Biochemist: A tyrosine on one of the target's helices lies against an arginine, a glutamate and phenylalanine rings from our minibinder. The target is a bacterial BON domain-containing protein: MAIITISREMGSSGIPIAHKAAEKLGYTLINGESILKEAVNSGLSPEAIEKADEKPPAFIEREDQEIEADLHKIELIILEAALKGNVIIYGRGGQDLLRDVASVFRVRIIAPFELRVERWAEREWLDPDLARKLVRRSDQQRAGFIKYYFDRDWEDPLGYDLVINTERLTEDTAVKLICEGVRDSYLREQQSSKTQILNDLILRKRVEIGLLTAPGVEDVNVDVSVSDGIVTLHGTAHSEAERREMIKIAGSCPGATDVVDRLRVIEYRTLPDEH

The minibinder starts as: MPKLTPRQRRRRFIRAIRRFAEREGLSEEVLRFLILFFIIAPGDDDVELVAVRSYPDMLELTGVTPDEISLEAFVDIASDLMDELEEFFENESN

Folding the sequences together gives this model.
Amino acid sequence: MAIITISREMGSSGIPIAHKAAEKLGYTLINGESILKEAVNSGLSPEAIEKADEKPPAFIEREDQEIEADLHKIELIILEAALKGNVIIYGRGGQDLLRDVASVFRVRIIAPFELRVERWAEREWLDPDLARKLVRRSDQQRAGFIKYYFDRDWEDPLGYDLVINTERLTEDTAVKLICEGVRDSYLREQQSSKTQILNDLILRKRVEIGLLTAPGVEDVNVDVSVSDGIVTLHGTAHSEAERREMIKIAGSCPGATDVVDRLRVIEYRTLPDEH
Amino acid sequence: MPKLTPRQRRRRFIRAIRRFAEREGLSEEVLRFLILFFIIAPGDDDVELVAVRSYPDMLELTGVTPDEISLEAFVDIASDLMDELEEFFENESN
């Protein structure tokens, strides 16, 4: 069960190459549209904040934690698709989200900037100067997102197993290279270990979401790590009751076999009793 | 200056989009959709095209009606958000 990630520069023909490769391999293509549809189907709906008429200060911080949980839920959609296998994950930092999964085939599709501008302008019937601004914006936003979110260099060729420059290669050739590369014998040998690594990544995300959304857990300052179904909680809790709730949440997540408690209870600041 | 943790980065990112939503007078539901939109939108197609395609899903997820936020208004909001985040990423990378 193979996993391909495709990162690309806007205007490099990445979209048609990804679609053609998915069709030829019989793989599921995971892109922004499919992620949005899965979010809708799974109920990743921002529930209306009932009684938002009044918002105590604690509720504002709680709302930010709910949004933080939403980011983890998006990653979970991608990770669950990777676990099913036979997928192409298109964009969204898939190569960095899955960096520890040795069986992933990481592809980057590029072309010279001015050629990408020309291609985009022609495809979208845009003024060339507008097309140039849009392509530059896309490159900057993508690089910024990957750097900010994953602390990785989006353009570093060492983050990929195959880099394809479509300046002088056809889309059909690019598709053939991808289809051949995913059959690499070393990658296939690593496929037996992917399930446990992915299960651990998925469990970590579920624990993170559980902590961020739980009513009895406020101002989460906990790092979660998972190895072979063993969840380790590092950080602080504001009371023994909160600490017990965090451990209970971690242990109740599907796939958790044990919880290692590395939490410290740090009482919320206590003001001196004055008259 | 110490390097931000992944969680600190996520919280600053969320706060930037919240400030944008507050300036635009947008509800919490729309704010949460804008976070999702940013994750799904950048780098595939023109942001305006992605906004047009995602507008029905925005309506469904947020419960907003076209009278409250028209398609044209949503496309403008999405474009303005991308401009805001471009500046945010430049400032945060210094």

Structural biologist: That is the target's Tyr148, in an aromatic patch with Phe145 and Tyr149. The site also offers a hydrophobic stretch bordered by acidic residues, and a group of arginines. Every structure and binding effect we discuss is computed rather than measured.

Biochemist: Take Arg12Leu/Glu90Gly. The binder's Arg12 only grazes target Tyr148, as its Glu90 does target Gln140.

Structural biologist: It scores about level with the start, which remains the current lead. Leu12 still grazes the tyrosine and Gly90 has no lasting partner, so both positions seem peripheral.

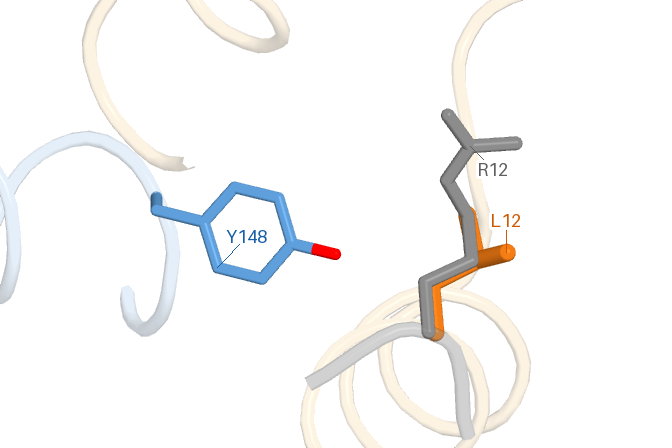
Arg12Leu beside target Tyr148, with the old side chain gray, the new one orange and the target blue. Each close-up shows one of several predicted models, with close polar atoms joined by dashes; the description keeps to bonds found in a majority of the models.

Biochemist: What about Arg9Leu? In the binder's first helix, Arg9 lies against target Tyr148 and hydrogen-bonds with it through both backbone and side chain.

Structural biologist: That scores below the current lead. Leu9 keeps the packing and the bond from its own backbone, but its side chain cannot donate a hydrogen bond to the tyrosine's backbone. That loss may explain the drop, though contacts shift elsewhere too.

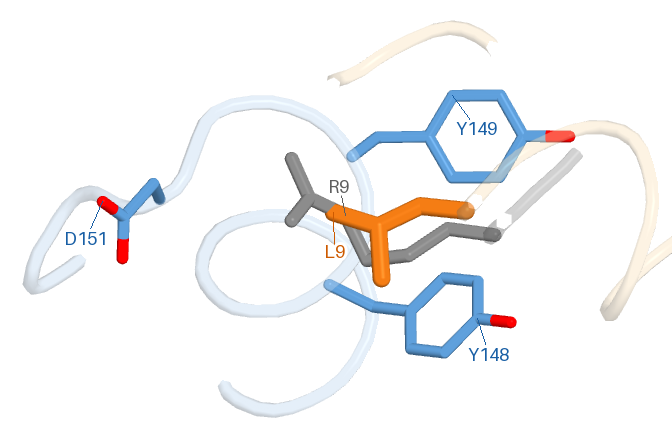
Arg9Leu with target Tyr148, Tyr149 and Asp151.

Biochemist: And Asp57Met/Met82Tyr? Binder Asp57, in the third helix, touches target Leu36, while Met82, in the fourth, bonds through its backbone to target Gln141.

Structural biologist: There is little change. Both contacts survive, and the new ring leans on Gln141, apparently adding nothing the interface needs.

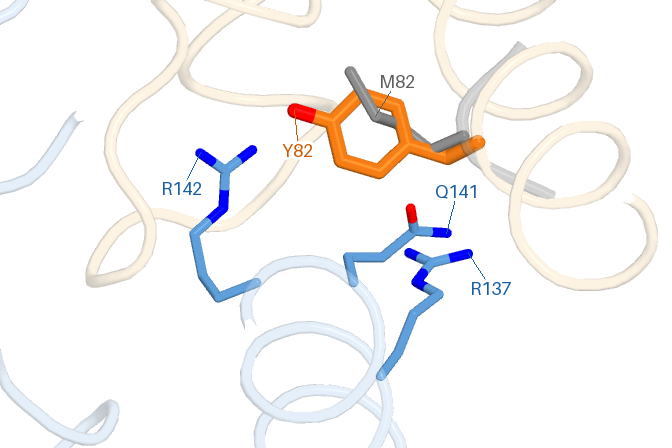
Met82Tyr with target Arg137, Gln141 and Arg142.

Biochemist: In Arg10His/Ser54Leu, binder Arg10 starts out salt-bridged to target Glu68 and resting on Leu71 and Tyr149. Binder Ser54 has no stable contact.

Structural biologist: The variant scores much like the current lead. His10 keeps the packing without the salt bridge, and Leu54 just brushes target Leu36. That bridge looks dispensable here.

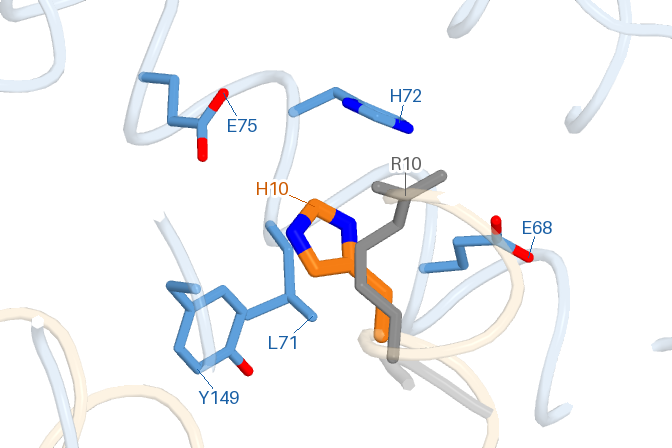
Arg10His with target Glu68, Leu71 and Tyr149.

Biochemist: How does Arg32Tyr/Met82Gln fare? Arg32, in the binder's second helix, touches target Pro46 and Ile67 and pairs with Asp70. Met82 has that backbone bond to target Gln141.

Structural biologist: It scores below the current lead. Tyr32 preserves the packing but has no charge to offer target Asp70, while Gln82 touches target Arg137 and hydrogen-bonds to Gln141. The missing salt bridge is a plausible cause, but this variant cannot separate the substitutions.

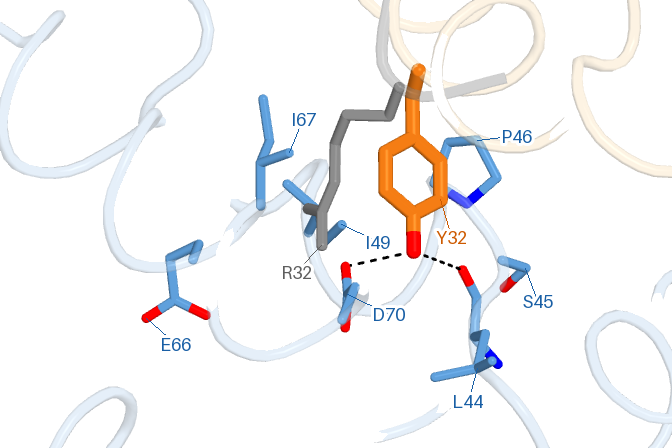
Arg32Tyr with target Pro46, Ile67 and Asp70.

Biochemist: Consider Arg7His/Ala41Asp. Binder Arg7 pairs with target Glu68 and hydrogen-bonds to Gln65 and the backbone of Val220. Ala41, in a binder loop, hardly reaches target Arg92 and Arg142.

Structural biologist: It comes out about even. His7 hydrogen-bonds to target Glu68 and the Val220 backbone, and Asp41 forms salt bridges with target Arg8 and Arg142. Gains and losses may cancel, or the new bridges may barely repay the cost of stripping water from the charges.

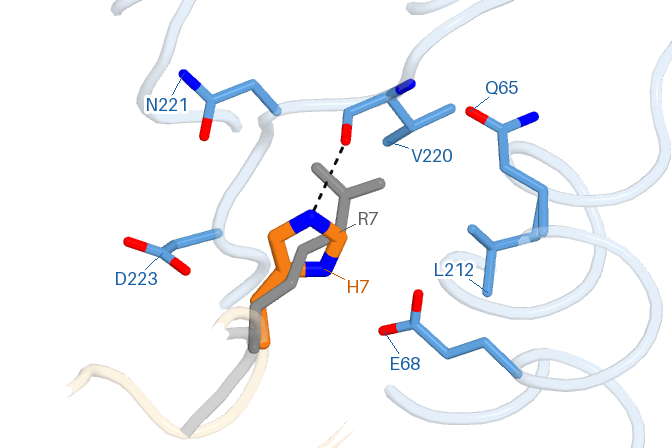
Arg7His with target Gln65, Glu68 and Val220.

Biochemist: What of Leu61Ser? That third-helix leucine rests against target Val40, Ser45 and Pro46.

Structural biologist: It scores about the same as the current lead. The smaller serine retains only Val40, while the binder's loop picks up contacts with target Arg142, which might compensate.

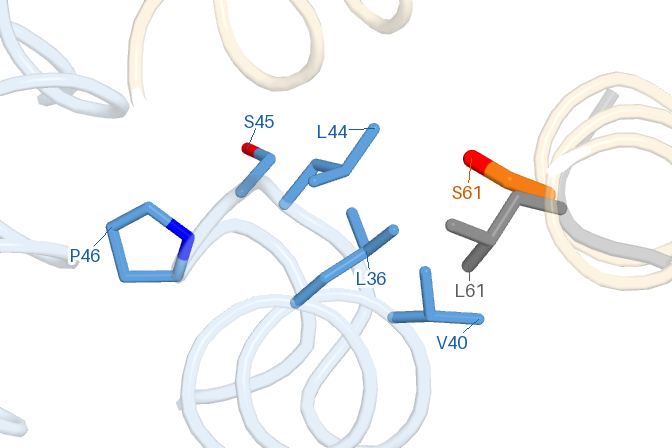
Leu61Ser with target Val40, Ser45 and Pro46.

Biochemist: And Gln8Phe/Ile14Tyr, in the first helix? Binder Gln8 skims target Tyr148, and Ile14 nestles against target Ile67, Glu68 and Leu71.

Structural biologist: This one scores below the current lead. Phe8 finds no regular partner and Tyr14 keeps the same neighbours, but binder Arg10 loses target Leu71, and binder Lys3 its bridge to target Asp151. A bulky ring at 14 may displace the helix, though either substitution could be responsible.

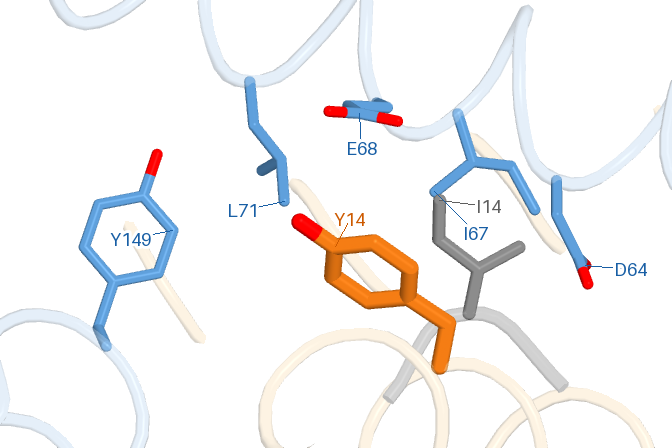
Ile14Tyr with target Ile67, Glu68 and Leu71.

Biochemist: Asp45Ile/Ser79Asp changes a loop aspartate lying against target Trp120 and a fourth-helix serine just within reach of target Arg137.

Structural biologist: The result is essentially a tie. Ile45 still meets the tryptophan, and Asp79 forms a salt bridge with the arginine. Again, an added charge pair brings no evident benefit.

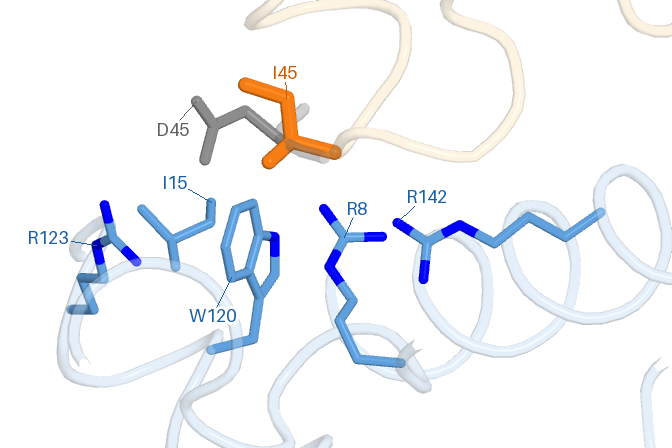
Asp45Ile with target Arg8, Trp120 and Arg142.

Biochemist: What happens with Glu29Leu/Phe33Arg, in the second helix? Glu29 lightly touches target Pro46 and Ile49, and Phe33 grazes target Leu36 and Pro46.

Structural biologist: It scores far below the current lead, which is still the starting design. Leu29 brushes target Ile49, and Arg33 target Ser45 and Pro46, while binder Arg10 loses target Leu71. These contacts don't explain so large a fall.

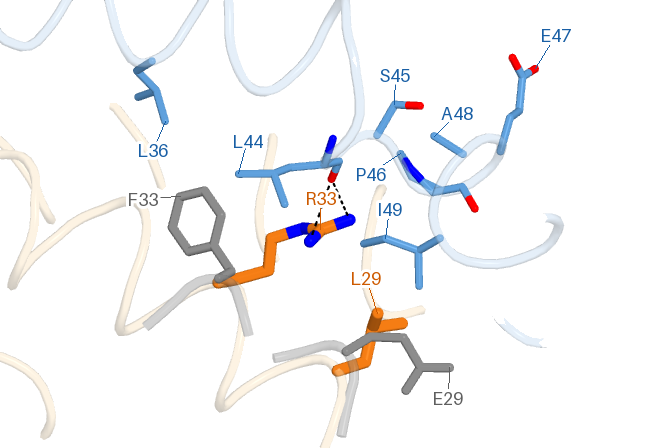
Glu29Leu/Phe33Arg with target Leu36, Ser45, Pro46 and Ile49.

Biochemist: And Ala41Phe/Phe89Tyr? Ala41 has only those faint arginine contacts, while Phe89, in the binder's fourth helix, covers target Gly144, Phe145 and Tyr148.

Structural biologist: It scores above the start and becomes the current lead, so both substitutions carry forward. Phe41 reaches target Gly32 and Leu36, and Tyr89 stays on the aromatic patch. Added hydrophobic burial at 41 could account for the gain, but neither substitution is tested alone.

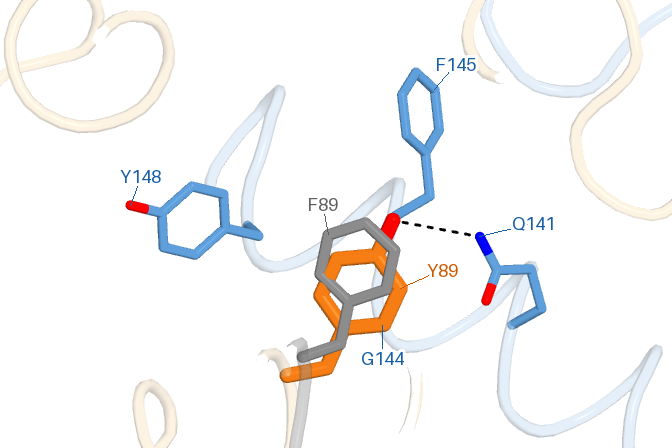
Phe89Tyr with target Gln141, Gly144, Phe145 and Tyr148.

Biochemist: On that background, what does Arg7Tyr/Phe88Lys do? Arg7 engages target Glu68 and Val220, and binder Phe88 leans on target Tyr148.

Structural biologist: The variant scores below the current lead. Tyr7 keeps only the bond to the target's Val220 backbone, Lys88 makes no lasting contact, and binder Arg9 loses part of its hold on Tyr148. Since histidine is tolerated at 7, I suspect the missing ring at 88, without proof.

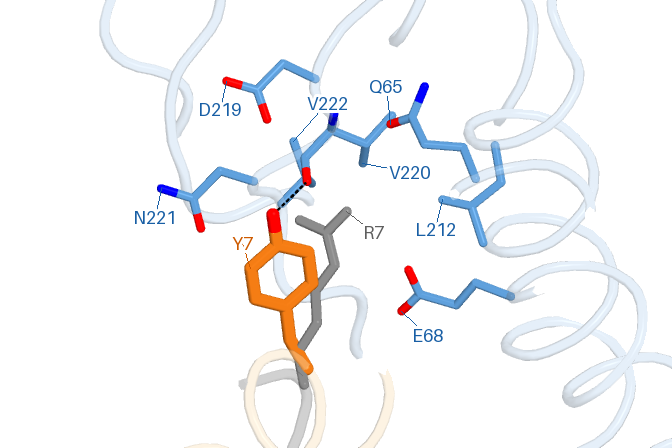
Arg7Tyr with target Gln65, Glu68 and Val220.

Biochemist: What about Met82Gln alone? In the current lead, the methionine lies along target Arg137 and Gln141.

Structural biologist: It scores above the current lead and replaces it. Gln82 rests on target Arg137, and binder Phe13 gains contact with target Tyr149. An amide may suit these polar surroundings better than methionine or a large ring. This also points to Arg32Tyr as the liability in the earlier pair, although the background differs.

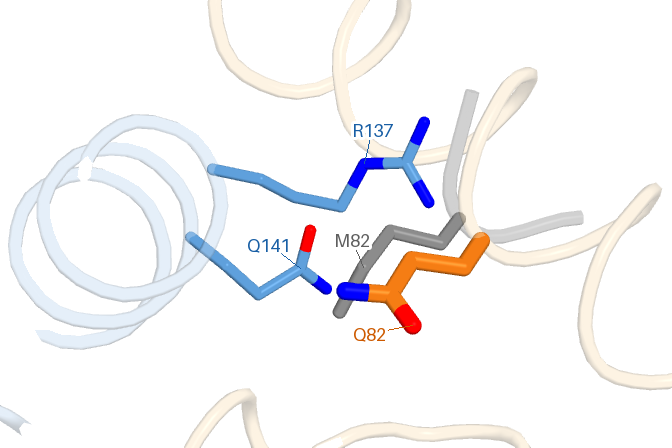
Met82Gln with target Arg137 and Gln141.

Biochemist: Take Leu61Tyr/Glu90Asn. Binder Leu61 now touches target Val40 and Ser45, and Glu90 skims target Gln140.

Structural biologist: It scores on a par with the current lead, so neither is kept. Tyr61 spreads onto target Leu44 and Pro46 and hydrogen-bonds to the Leu44 backbone, while Asn90 has no stable partner. With serine also tolerated, size seems to matter little at 61.

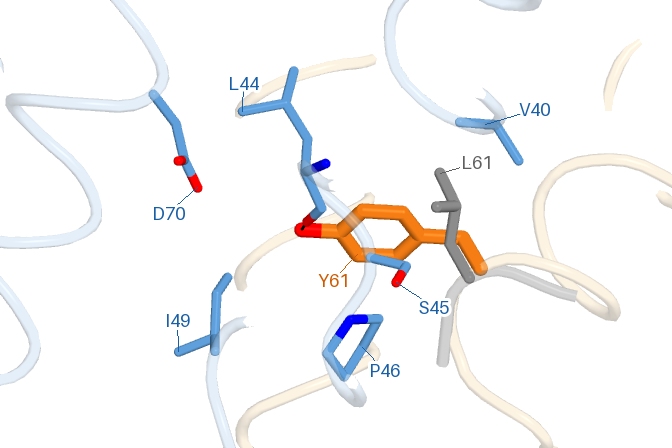
Leu61Tyr with target Val40, Leu44, Ser45 and Pro46.

Biochemist: And Leu49Met/Tyr89Lys? Binder Leu49 has no regular contact, while Tyr89 lies across target Gln141, Gly144, Phe145 and Tyr148.

Structural biologist: That scores far below the current lead. Met49 just reaches target Glu124, and Lys89 loses the whole patch. The likeliest reading is that a flexible, charged chain cannot replace a broad ring there, though Met49 may contribute.

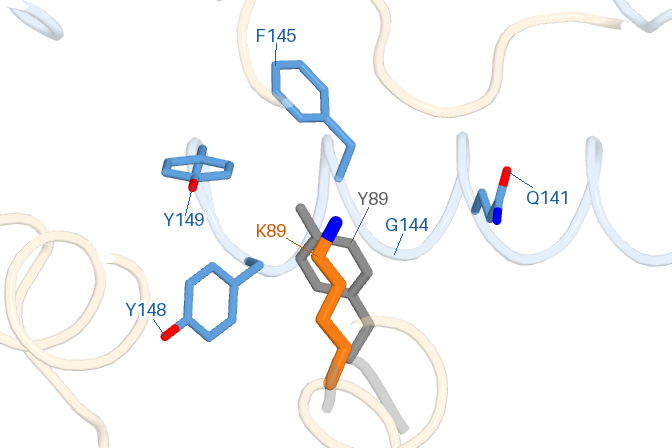
Tyr89Lys with target Gln141, Gly144, Phe145 and Tyr148.

Biochemist: How about Arg7Ser/Arg9Lys? Arg7 still pairs with target Glu68 and bonds to the Val220 backbone, and Arg9 holds target Tyr148.

Structural biologist: It scores above the current lead, and both are carried forward. Ser7 hydrogen-bonds to target Glu68, which binder Arg10 now also lies against. Lys9 preserves the bond to the target's Tyr148 backbone that leucine loses. A small residue at 7 may let the helix settle better, but the credit cannot be divided.

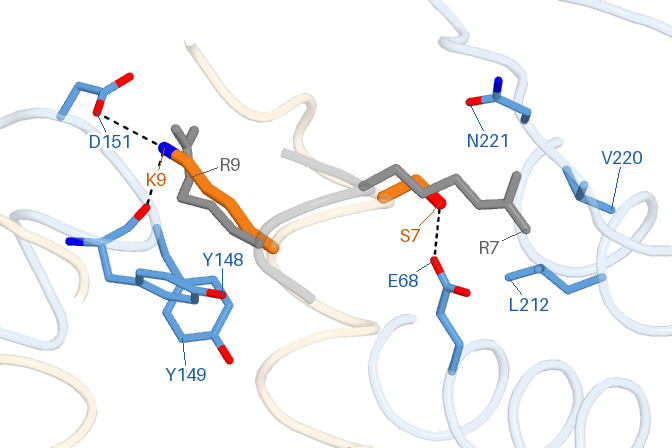
Arg7Ser/Arg9Lys with target Glu68, Tyr148 and Val220.

Biochemist: Which design is best overall?

Structural biologist: The one carrying Arg7Ser/Arg9Lys/Ala41Phe/Met82Gln/Phe89Tyr. It scores far above the start, and its interface is predicted with confidence: MPKLTPSQKRRRFIRAIRRFAEREGLSEEVLRFLILFFIIFPGDDDVELVAVRSYPDMLELTGVTPDEISLEAFVDIASDLQDELEEFYENESN

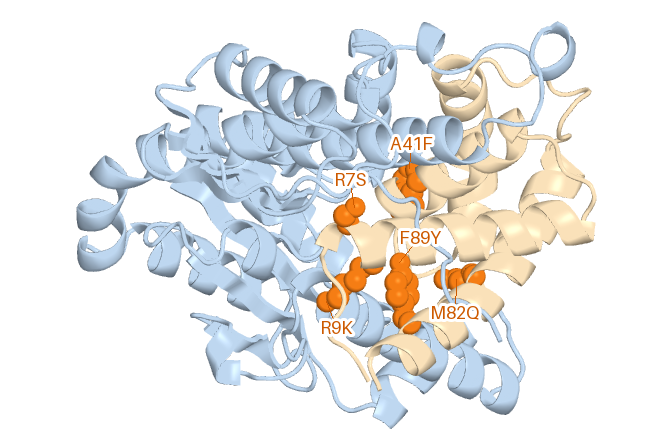
The final complex, with the target pale blue, the binder pale orange and side chains that differ from the start as orange spheres.

Biochemist: So what does this target want from a binder?

Structural biologist: The predictions favor aromatic rings at binder positions 88 and 89 against the target's Tyr148 patch, with lysine or arginine at 9 donating a hydrogen bond to that tyrosine's backbone. Binder Ile14, Ile35 and Ile39 cover the target's hydrophobic stretch of Ile67, Leu71 and Ile74, with binder Arg32 pairing with target Asp70 alongside. Binder Ile40 and Phe41 supply nonpolar bulk against target Gly32 and Leu36. Glutamine is favored at 82, and serine at 7 in company with Lys9.

Avoid leucine at 9 and, on the less certain evidence of paired substitutions, lysine at 88 or 89, tyrosine at 14 or 32, and Glu29Leu/Phe33Arg. Extra salt bridges to the target's arginines bring no clear gain in predicted binding, so the aromatic and hydrophobic contacts deserve priority.